# A nanobody against 7,8-dihydroneopterin aldolase

The target is 7,8-dihydroneopterin aldolase from Candidatus Desantisbacteria.

Target sequence: MTKDKIILKGMSFYGYHGTSEIERRKGQRYYIDIEMIVDLEKAGRSDELSKTLDYKQACVLVKKIQGGKKYRLLEALAEDTAGALLDKFKEIHDITVKVRKPRPPVGGLIEYAEIEINRMQKPDKAWGSKIR

Starting nanobody, numbered sequentially along the chain: AVQLQASGGGFVQPGGSLRLSCAASGFQVLMYDTGWFRQAPGKEREFVSSINGVRGTINYADSVKGRFTISRDNSKNTVYLQMNSLRAEDTATYYCAKGPRYDDSYEPGYWGQGTQVTVSS

Computed backbone of the complex, before any changes:
């Protein structure tokens, strides 16, 4: 398995995620980092966009996911983000998603709270298919 | 909680058309496989059509290809089934379904209430 990766770092969004009334009503800025393990050899050898993952499309998808609902937990936002990217881009072997809240409502005890998850690609199967 | 509400069924003559709707809540249709199954009296529930979550890949049962079209509106969190050139054998209760993300790819994990489609002269 390749160790090549595409890293999207510091994607910034204003969102209303969280469990507190203040967070859900007033909102705050969130940051999402994505690390995708993808074989880059064919793209590198050919210089063809069609041989690589279009990370612009990945950014668009992340924006859609985080804007599509108000998550209570950053873990849930990260889980949906990872799942959507793995579903969209079957060439991803592994994905790491970090979601960061820069000023968590804990009285200034920490500069940020960040969760990090890692998920592996799963086989693509379709309903109505009985053949493997 | 996950809910799937199917509607748009009714009585129609052979050759007619109907459009089924499935309003989803508790999840985003963009994120999960969704689709349609149907069950005629005395028969097993059978696959009709599906649309893959983010990729949007569409599948149809052979018996409905060319006559049925699945679609969705992500802003309304709704899945549709346009049924054209209806036949008597399309008579069934139609169920909207939601799949698990990657598990048990041959069966959905959640079912809505069905809507009756009756095709007769």
């Amino acid at each position: 398995m390749t160790k090549d990766k595409i890293i999207l770092k510091g994607m910034s969004f204003y969102g209303y995620h969280g469990t507190s009334e203040i967070e859900r009503r007033k909102g705050q800025r969130y940051y999402i980092d994505i690390e995708m393990i993808v074989d880059l050899e064919k793209a590198g050898r050919s210089d063809e966009l069609s041989k690589t993952l279009d990370y612009k499309q990945a950014c668009v998808l992340v924006k859609k996911i985080q804007g599509g609902k108000k998550y209570r937990l950053l873990e849930a936002l990260a889980e949906d983000t990872a799942g959507a990217l793995l579903d969209k881009f079957k060439e991803i072997h592994d994905i790491t998603v970090k979601v960061r809240k820069p000023r968590p409502p804990v009285g200034g005890l920490i500069e940020y709270a960040e969760i990090e998850i890692n998920r592996m690609q799963k086989p693509d199967k379709a309903w109505g298919s009985k053949i493997r | 909680a996950v809910q799937l509400q199917a509607s748009g069924g009714g009585f129609v003559q052979p050759g007619g058309s109907l459009r089924l709707s499935c309003a989803a809540s508790g999840f985003q249709v963009l994120m999960y496989d969704t689709g349609w199954f149907r069950q005629a009296p005395g028969k097993e529930r059978e696959f009709v059509s599906s649309i893959n979550g983010v990729r949007g890949t569409i599948n149809y049962a052979d018996s409905v290809k060319g006559r049925f079209t699945i679609s969705r509106d992500n802003s309304k969190n709704t899945v549709y089934l346009q049924m054209n050139s209806l036949r008597a054998e399309d008579t069934a209760t139609y169920y909207c379904a939601k799949g698990p993300r990657y598990d048990d790819s041959y069966e959905p994990g959640y079912w809505g209430q069905g809507t009756q489609v009756t095709v007769s002269s």

Every structure and binding effect described here is computed rather than measured.

## The CDR loops and the target's tail

Trial 1 combines D33F and T34I in CDR1 with R101L and P108Y in CDR3, and predicted binding gets worse. In the starting design, binder D33 and P108 rest against W127 in the target's C-terminal tail, which binder T34 only grazes. Binder R101 forms a salt bridge with target D80 and lies against target G83. Leucine cannot keep that charge pair, and the new aromatic rings may crowd the tail. The variant cannot be placed reliably on the target, however, and no single mutation can be blamed.

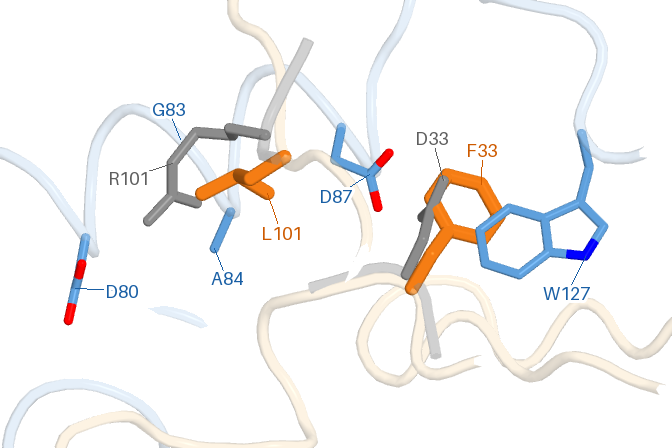
R101L and D33F beside target D80, G83, A84, D87 and W127, with old side chains gray, new ones orange and target residues blue. Dashes in these pictures mark polar contacts in a single prediction; the text counts only contacts that most of the models share.

Trial 2 makes D33G, V54W, G99L and S105I in the starting design, and the call is that predicted binding is down. Binder V54, in CDR2, originally sits among target L61, A84, D87 and K88, with a backbone hydrogen bond to D87. Binder D33 contacts target W127, while G99 and S105 in CDR3 only brush it. Tryptophan may be too large for the valine's place, but the modelled position of this variant is also uncertain. The starting design stays.

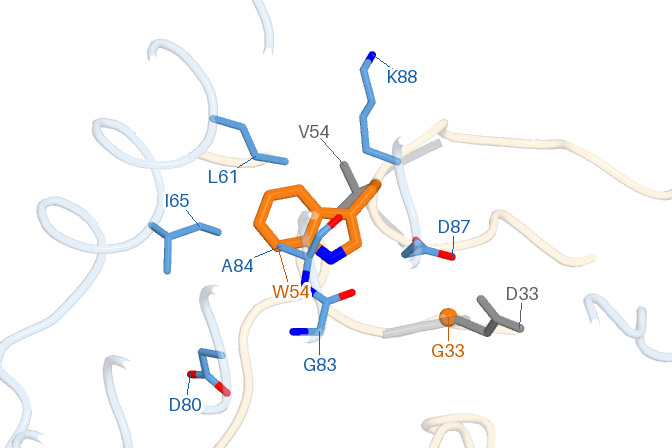
V54W and D33G, with the variant laid onto the earlier design's pose, near target L61, A84, D87 and K88.

## CDR1 and CDR2 on the helical face

Trial 3 pairs L30W in CDR1 with P100A in CDR3. The verdict is greatly improved predicted binding. Binder L30 reaches only target K64, whereas W30 spreads across target L61, K64 and I65. A broad indole ring suits this helical surface of branched hydrocarbon side chains and a lysine's aliphatic stem. Elsewhere, binder R55 gains a salt bridge with target D87, and binder Y102 gains a hydrogen bond to target E79.

Neither proline nor alanine at binder position 100 keeps a lasting contact. The tryptophan offers the more visible explanation, but removing a proline could also let CDR3 settle differently, and the trial does not separate the two. Both mutations are carried forward.

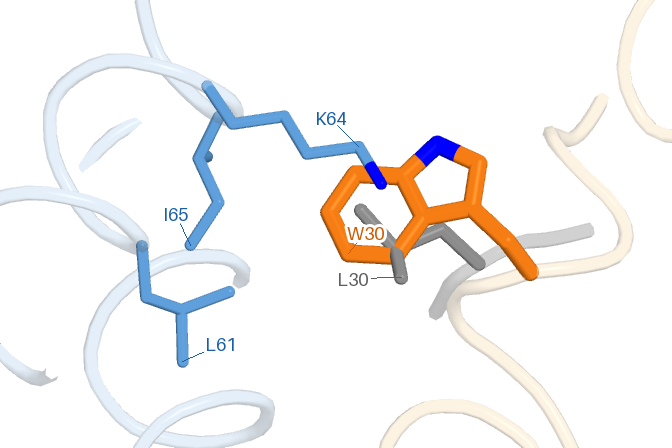
L30W beside target L61, K64 and I65.

When it comes to V54K in CDR2, the sole mutation of trial 4, predicted binding gets much worse. The valine nestles against target L61 and A84, flanked by D87 and K88, while the lysine variant has no dependable placement. Although target D87 might seem a partner for lysine, the site is partly nonpolar and already holds the positive charge of K88. It probably favors a compact, uncharged side chain, a reading that also fits the earlier variant containing V54W. Valine is kept.

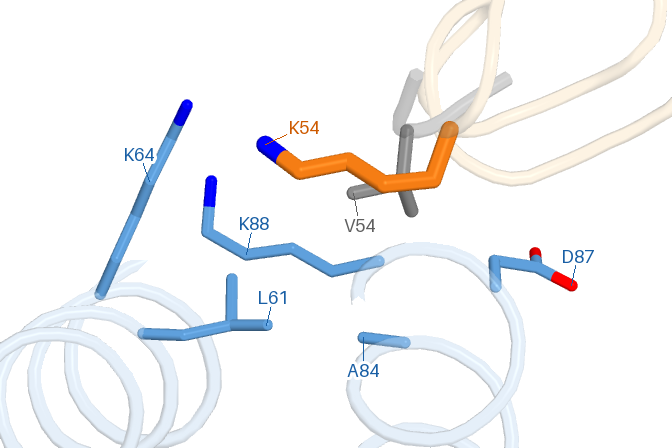
V54K with target L61, K64, A84, D87 and K88.

Trial 5 changes neighbors in CDR1 with W30E and M31Y, and predicted binding is sharply down. Binder E30 makes a salt bridge with target K64 but gives up the tryptophan's broad coverage. Binder Y31 lies against target L61, K64 and I65, whereas M31 touched target I65 and D80. Farther away, binder R101 loses its salt bridge with target D80. An exposed charge pair seems a poor exchange for buried nonpolar surface, although the tyrosine may share the responsibility. Neither mutation is retained.

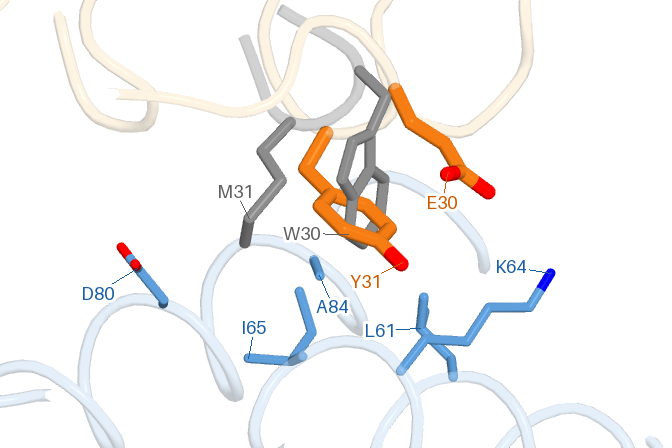
M31Y and W30E near target L61, K64, I65, D80 and A84.

Trial 6 makes M31L alone, and the verdict is improved binding in the prediction. Leucine touches target I65 and D80, just as methionine does. The gains appear nearby, where binder Q28 now hydrogen-bonds to target Y71 and the backbone of I65 and leans on target K69. Binder Y102 meanwhile loses its hydrogen bond to target E79. Leucine is branched and less flexible than methionine, so it may fill the same space while seating CDR1 more favorably. M31L joins the best design so far.

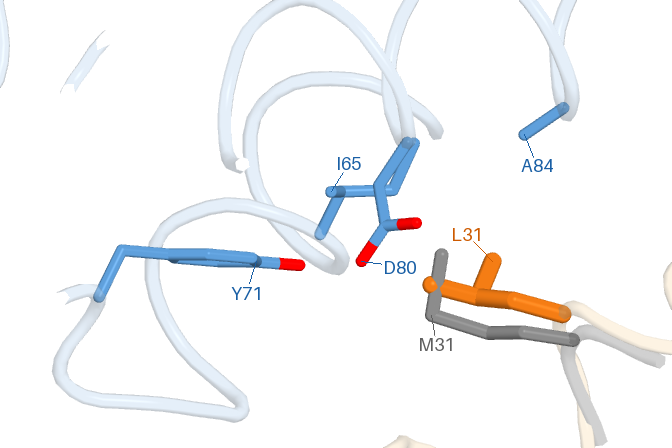
M31L among target I65, Y71, D80 and A84.

## CDR3 around target W127 and E79

With G99L in CDR3, trial 7, predicted binding gets worse. Glycine scarcely reaches target W127, and leucine makes full contact with it. Yet binder P108 loses its own contact with that ring, binder F47 leaves target G128, and binder Y106 leaves target K125. Framework residues F37 and W111 pick up target I131. The added side chain appears to push the tail into a less favorable arrangement, and the loop may also need glycine's backbone freedom. G99 stays.

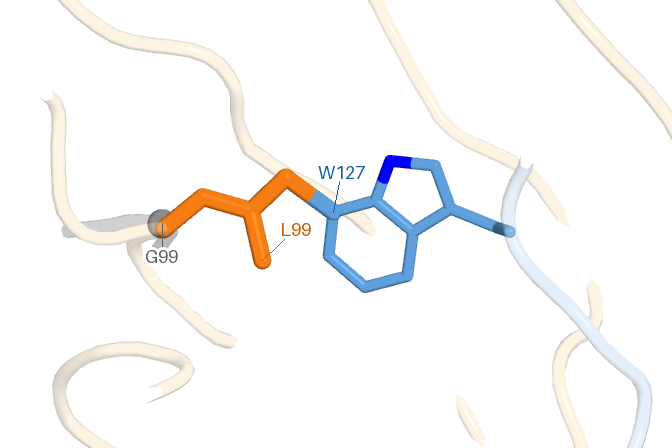
G99L next to target W127.

Trial 8 is P108W, also in CDR3, and the call is that computed binding is down. Proline lies against target W127, a favorable pairing of a small rigid ring with an aromatic face. The new tryptophan merely skims target K130. Binder F37 shifts from target W127 to I131, and the salt bridge between binder R101 and target D80 disappears. As with G99L, extra bulk seems to disturb the seat of the target's tryptophan, so proline remains.

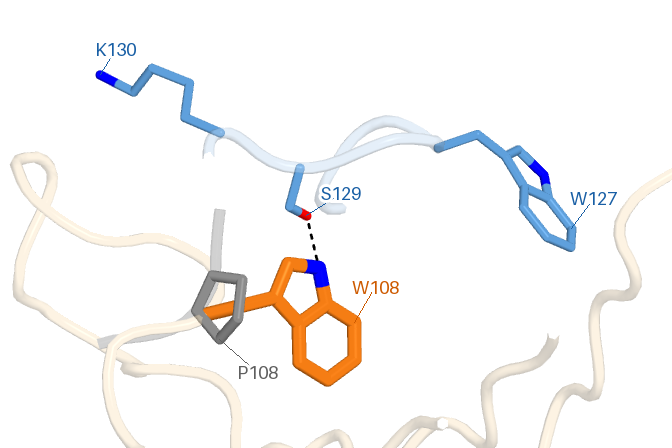
P108W with target W127, S129 and K130.

The verdict on Y102N, the CDR3 mutation of trial 9, is essentially unchanged predicted binding. The tyrosine rests on target E79 and R119 and hydrogen-bonds to the backbone of target G83. The shorter asparagine has only a glancing contact with target K122. New contacts of binder A97 with target W127 and binder Y106 with target I131 may compensate, or the tyrosine's interactions may contribute little overall. The best design so far keeps Y102.

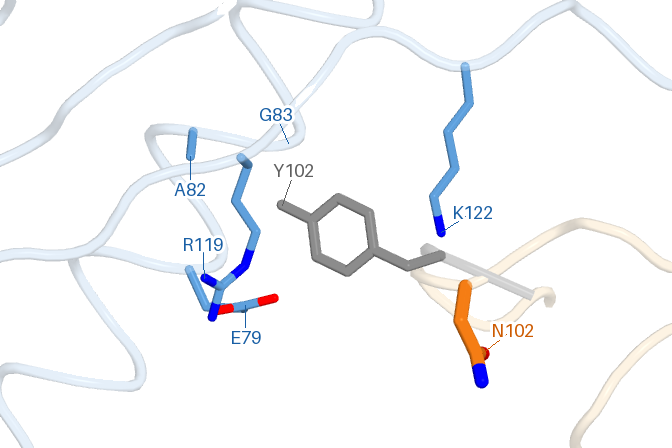
Y102N near target E79, A82, G83, R119 and K122.

Trial 10 brings together T34M in CDR1 and A100S, Y102W and Y106G in CDR3, and predicted binding gets better. Binder W102 keeps the tyrosine's contacts with target E79 and R119, adds target K122, and hydrogen-bonds to E79 in place of the G83 backbone. Indole can both donate a hydrogen bond and cover the stems of long charged side chains.

Binder G106 gives up the tyrosine's contact with target K125 for a main-chain hydrogen bond with target G128, and framework R45 pairs with the backbone of target I131. Binder position 34 still only grazes target W127, and position 100 still has no persistent partner. All four mutations are carried forward, with their individual shares unresolved.

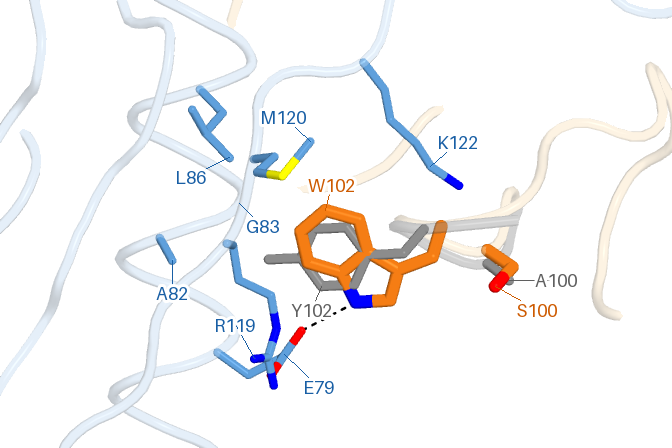
Y102W and A100S with target E79, G83, L86, R119 and K122.

Trial 11 restores a tyrosine with G106Y, and predicted binding is up. The main-chain bonds to target G128 and I131 give way to contacts earlier in the tail. Binder Y106 lies against target A126, binder S105 pairs with the backbone of that same residue, and binder D33 meets target K125. Framework F47 also regains target G128.

This reversal isolates position 106 and shows that tyrosine is favored over glycine here, perhaps because it steadies the tail beside target W127. The preceding gain therefore probably comes from among the other three mutations. Y106 is carried forward.

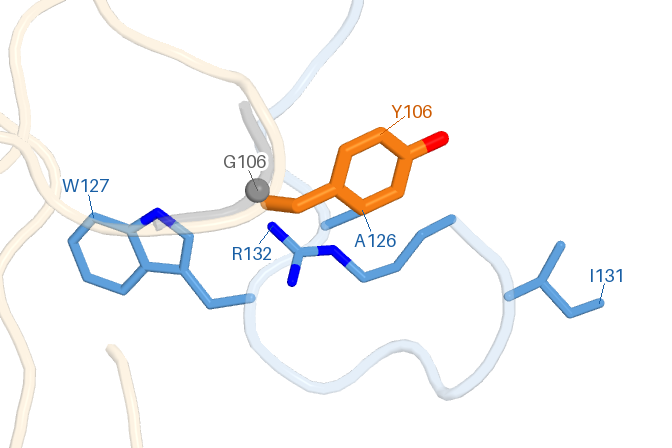
G106Y beside target A126, W127, I131 and R132.

## The loops around target K125 and K69

Trial 12 combines M34Y in CDR1 with D103E in CDR3. The verdict is greatly reduced predicted binding. Binder Y34 is as marginal to target W127 as methionine is, and binder E103 keeps the aspartate's backbone hydrogen bond to target K125, so the contacts do not explain the loss. A bulky ring at position 34 could strain the nanobody's own fold, but that is conjecture. Both mutations are set aside.

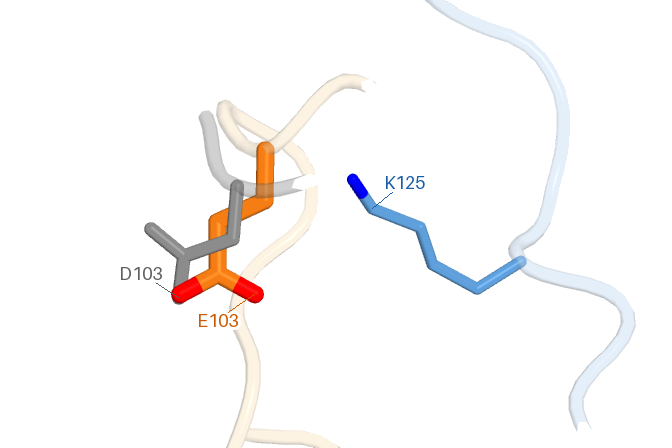
D103E next to target K125.

Trial 13 spans all three CDRs with Q28N, N52R, W102Y and G109D, and modelled binding gets much worse. Binder N28, one methylene shorter than glutamine, loses the hydrogen bonds to target I65 and Y71 and only brushes target G68. Binder R52 bonds to the backbone of target K125, abandoning the asparagine's bond to target D87. Binder Y102 still touches target E79, but without the tryptophan's hydrogen bond or its reach to target R119 and K122. Binder position 109 has no regular contact before or after. Several well-matched interactions vanish together, and any of them could matter. The best design so far is unchanged.

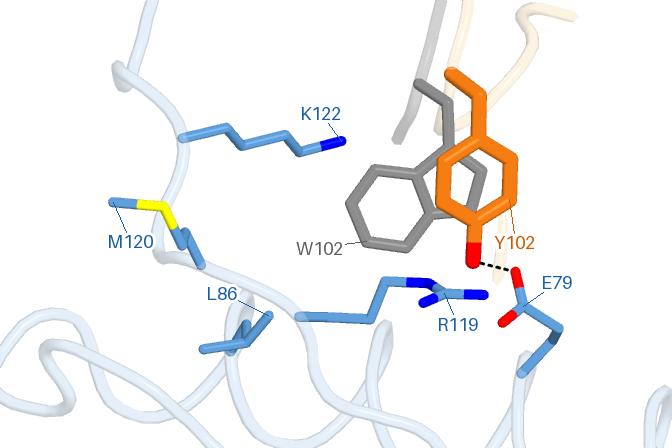
W102Y among target E79, L86, R119, M120 and K122.

Trial 14 makes F27R in CDR1, S50D in CDR2, and G99L and S105D in CDR3. The call is that predicted binding is far down. Binder D50 adds a hydrogen bond to target W127, and binder L99 touches target K125, W127 and K130. Against this, binder D105 lacks the serine's main-chain bond with target A126, binder Y106 leaves that residue too, and binder R27 loses the phenylalanine's faint contact with target K69. The tail again seems to be rearranged unfavorably. G99L is a plausible contributor, given its earlier result alone, but the new charges may also carry a cost. None of these mutations is kept.

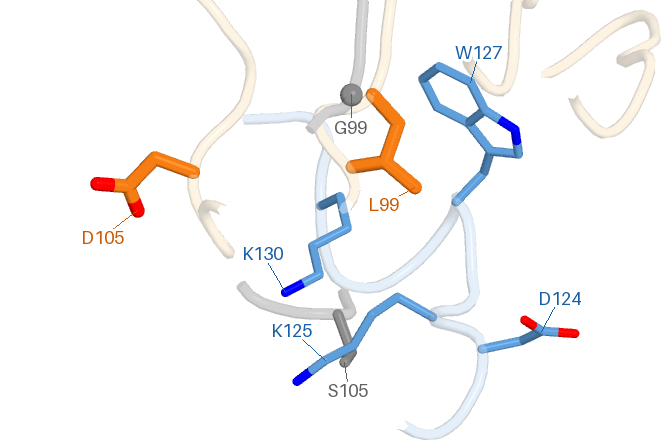
G99L and S105D with target D124, K125, W127 and K130.

Trial 15 is S100R in CDR3, and the verdict is reduced predicted binding. In the best design so far, binder S100 has acquired a backbone hydrogen bond to target K125, whereas arginine finds no stable partner. Binder D33 also loses target K125, and binder S105 and Y106 lose target A126. A long, positive side chain may fit poorly near the target's lysine and unsettle the neighboring loop. Binder R101 regains its salt bridge with target D80, but that does not offset the loss, and serine stays.

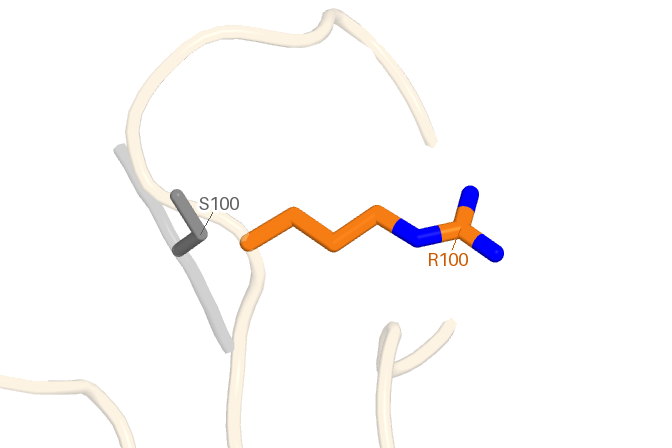
S100R, with no target residue close enough to be drawn.

## The interface as a whole

The best design overall comes from trial 11. It differs from the start by L30W, M31L, T34M, P100S and Y102W, and it is predicted to bind far better, with a confidently modelled interface.

Final sequence: AVQLQASGGGFVQPGGSLRLSCAASGFQVWLYDMGWFRQAPGKEREFVSSINGVRGTINYADSVKGRFTISRDNSKNTVYLQMNSLRAEDTATYYCAKGSRWDDSYEPGYWGQGTQVTVSS

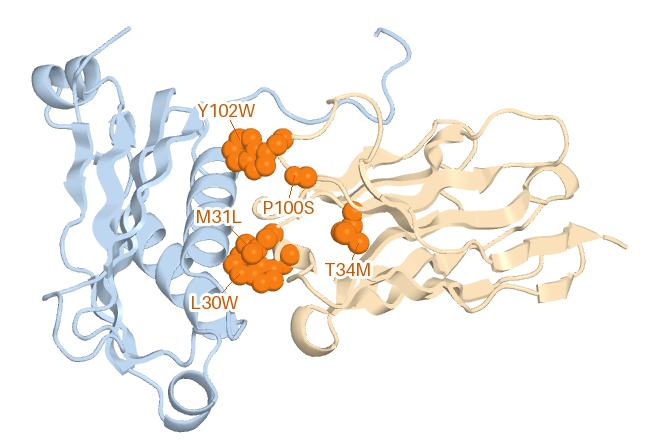
The whole final complex, with the target pale blue, the binder pale orange and the side chains that differ from the start as orange spheres.

On the target's helices, the predictions favor nonpolar side chains of the appropriate size: a broad aromatic at binder position 30 over target L61, K64 and I65, leucine at binder position 31, and a compact valine at binder position 54. Polar contacts border this patch, with binder Q28 reaching target Y71 and binder N52 and R55 engaging target D87. Tryptophan at binder position 102 suits target E79, R119 and K122, although its benefit is never isolated.

At the tail, the predictions favor leaving target W127 seated among binder D33, F37, F47, S50 and P108, with glycine at binder position 99 allowing it room. They also favor tyrosine at binder position 106, and serines at 100 and 105 within a loop that makes backbone hydrogen bonds to target K125 and A126. They disfavor lysine at binder position 54, arginine at 100, added bulk at 99 or 108, and the pairings of W30E with M31Y and M34Y with D103E. A new contact or salt bridge is not expected to help when it displaces the contacts that already hold the helices and the tail.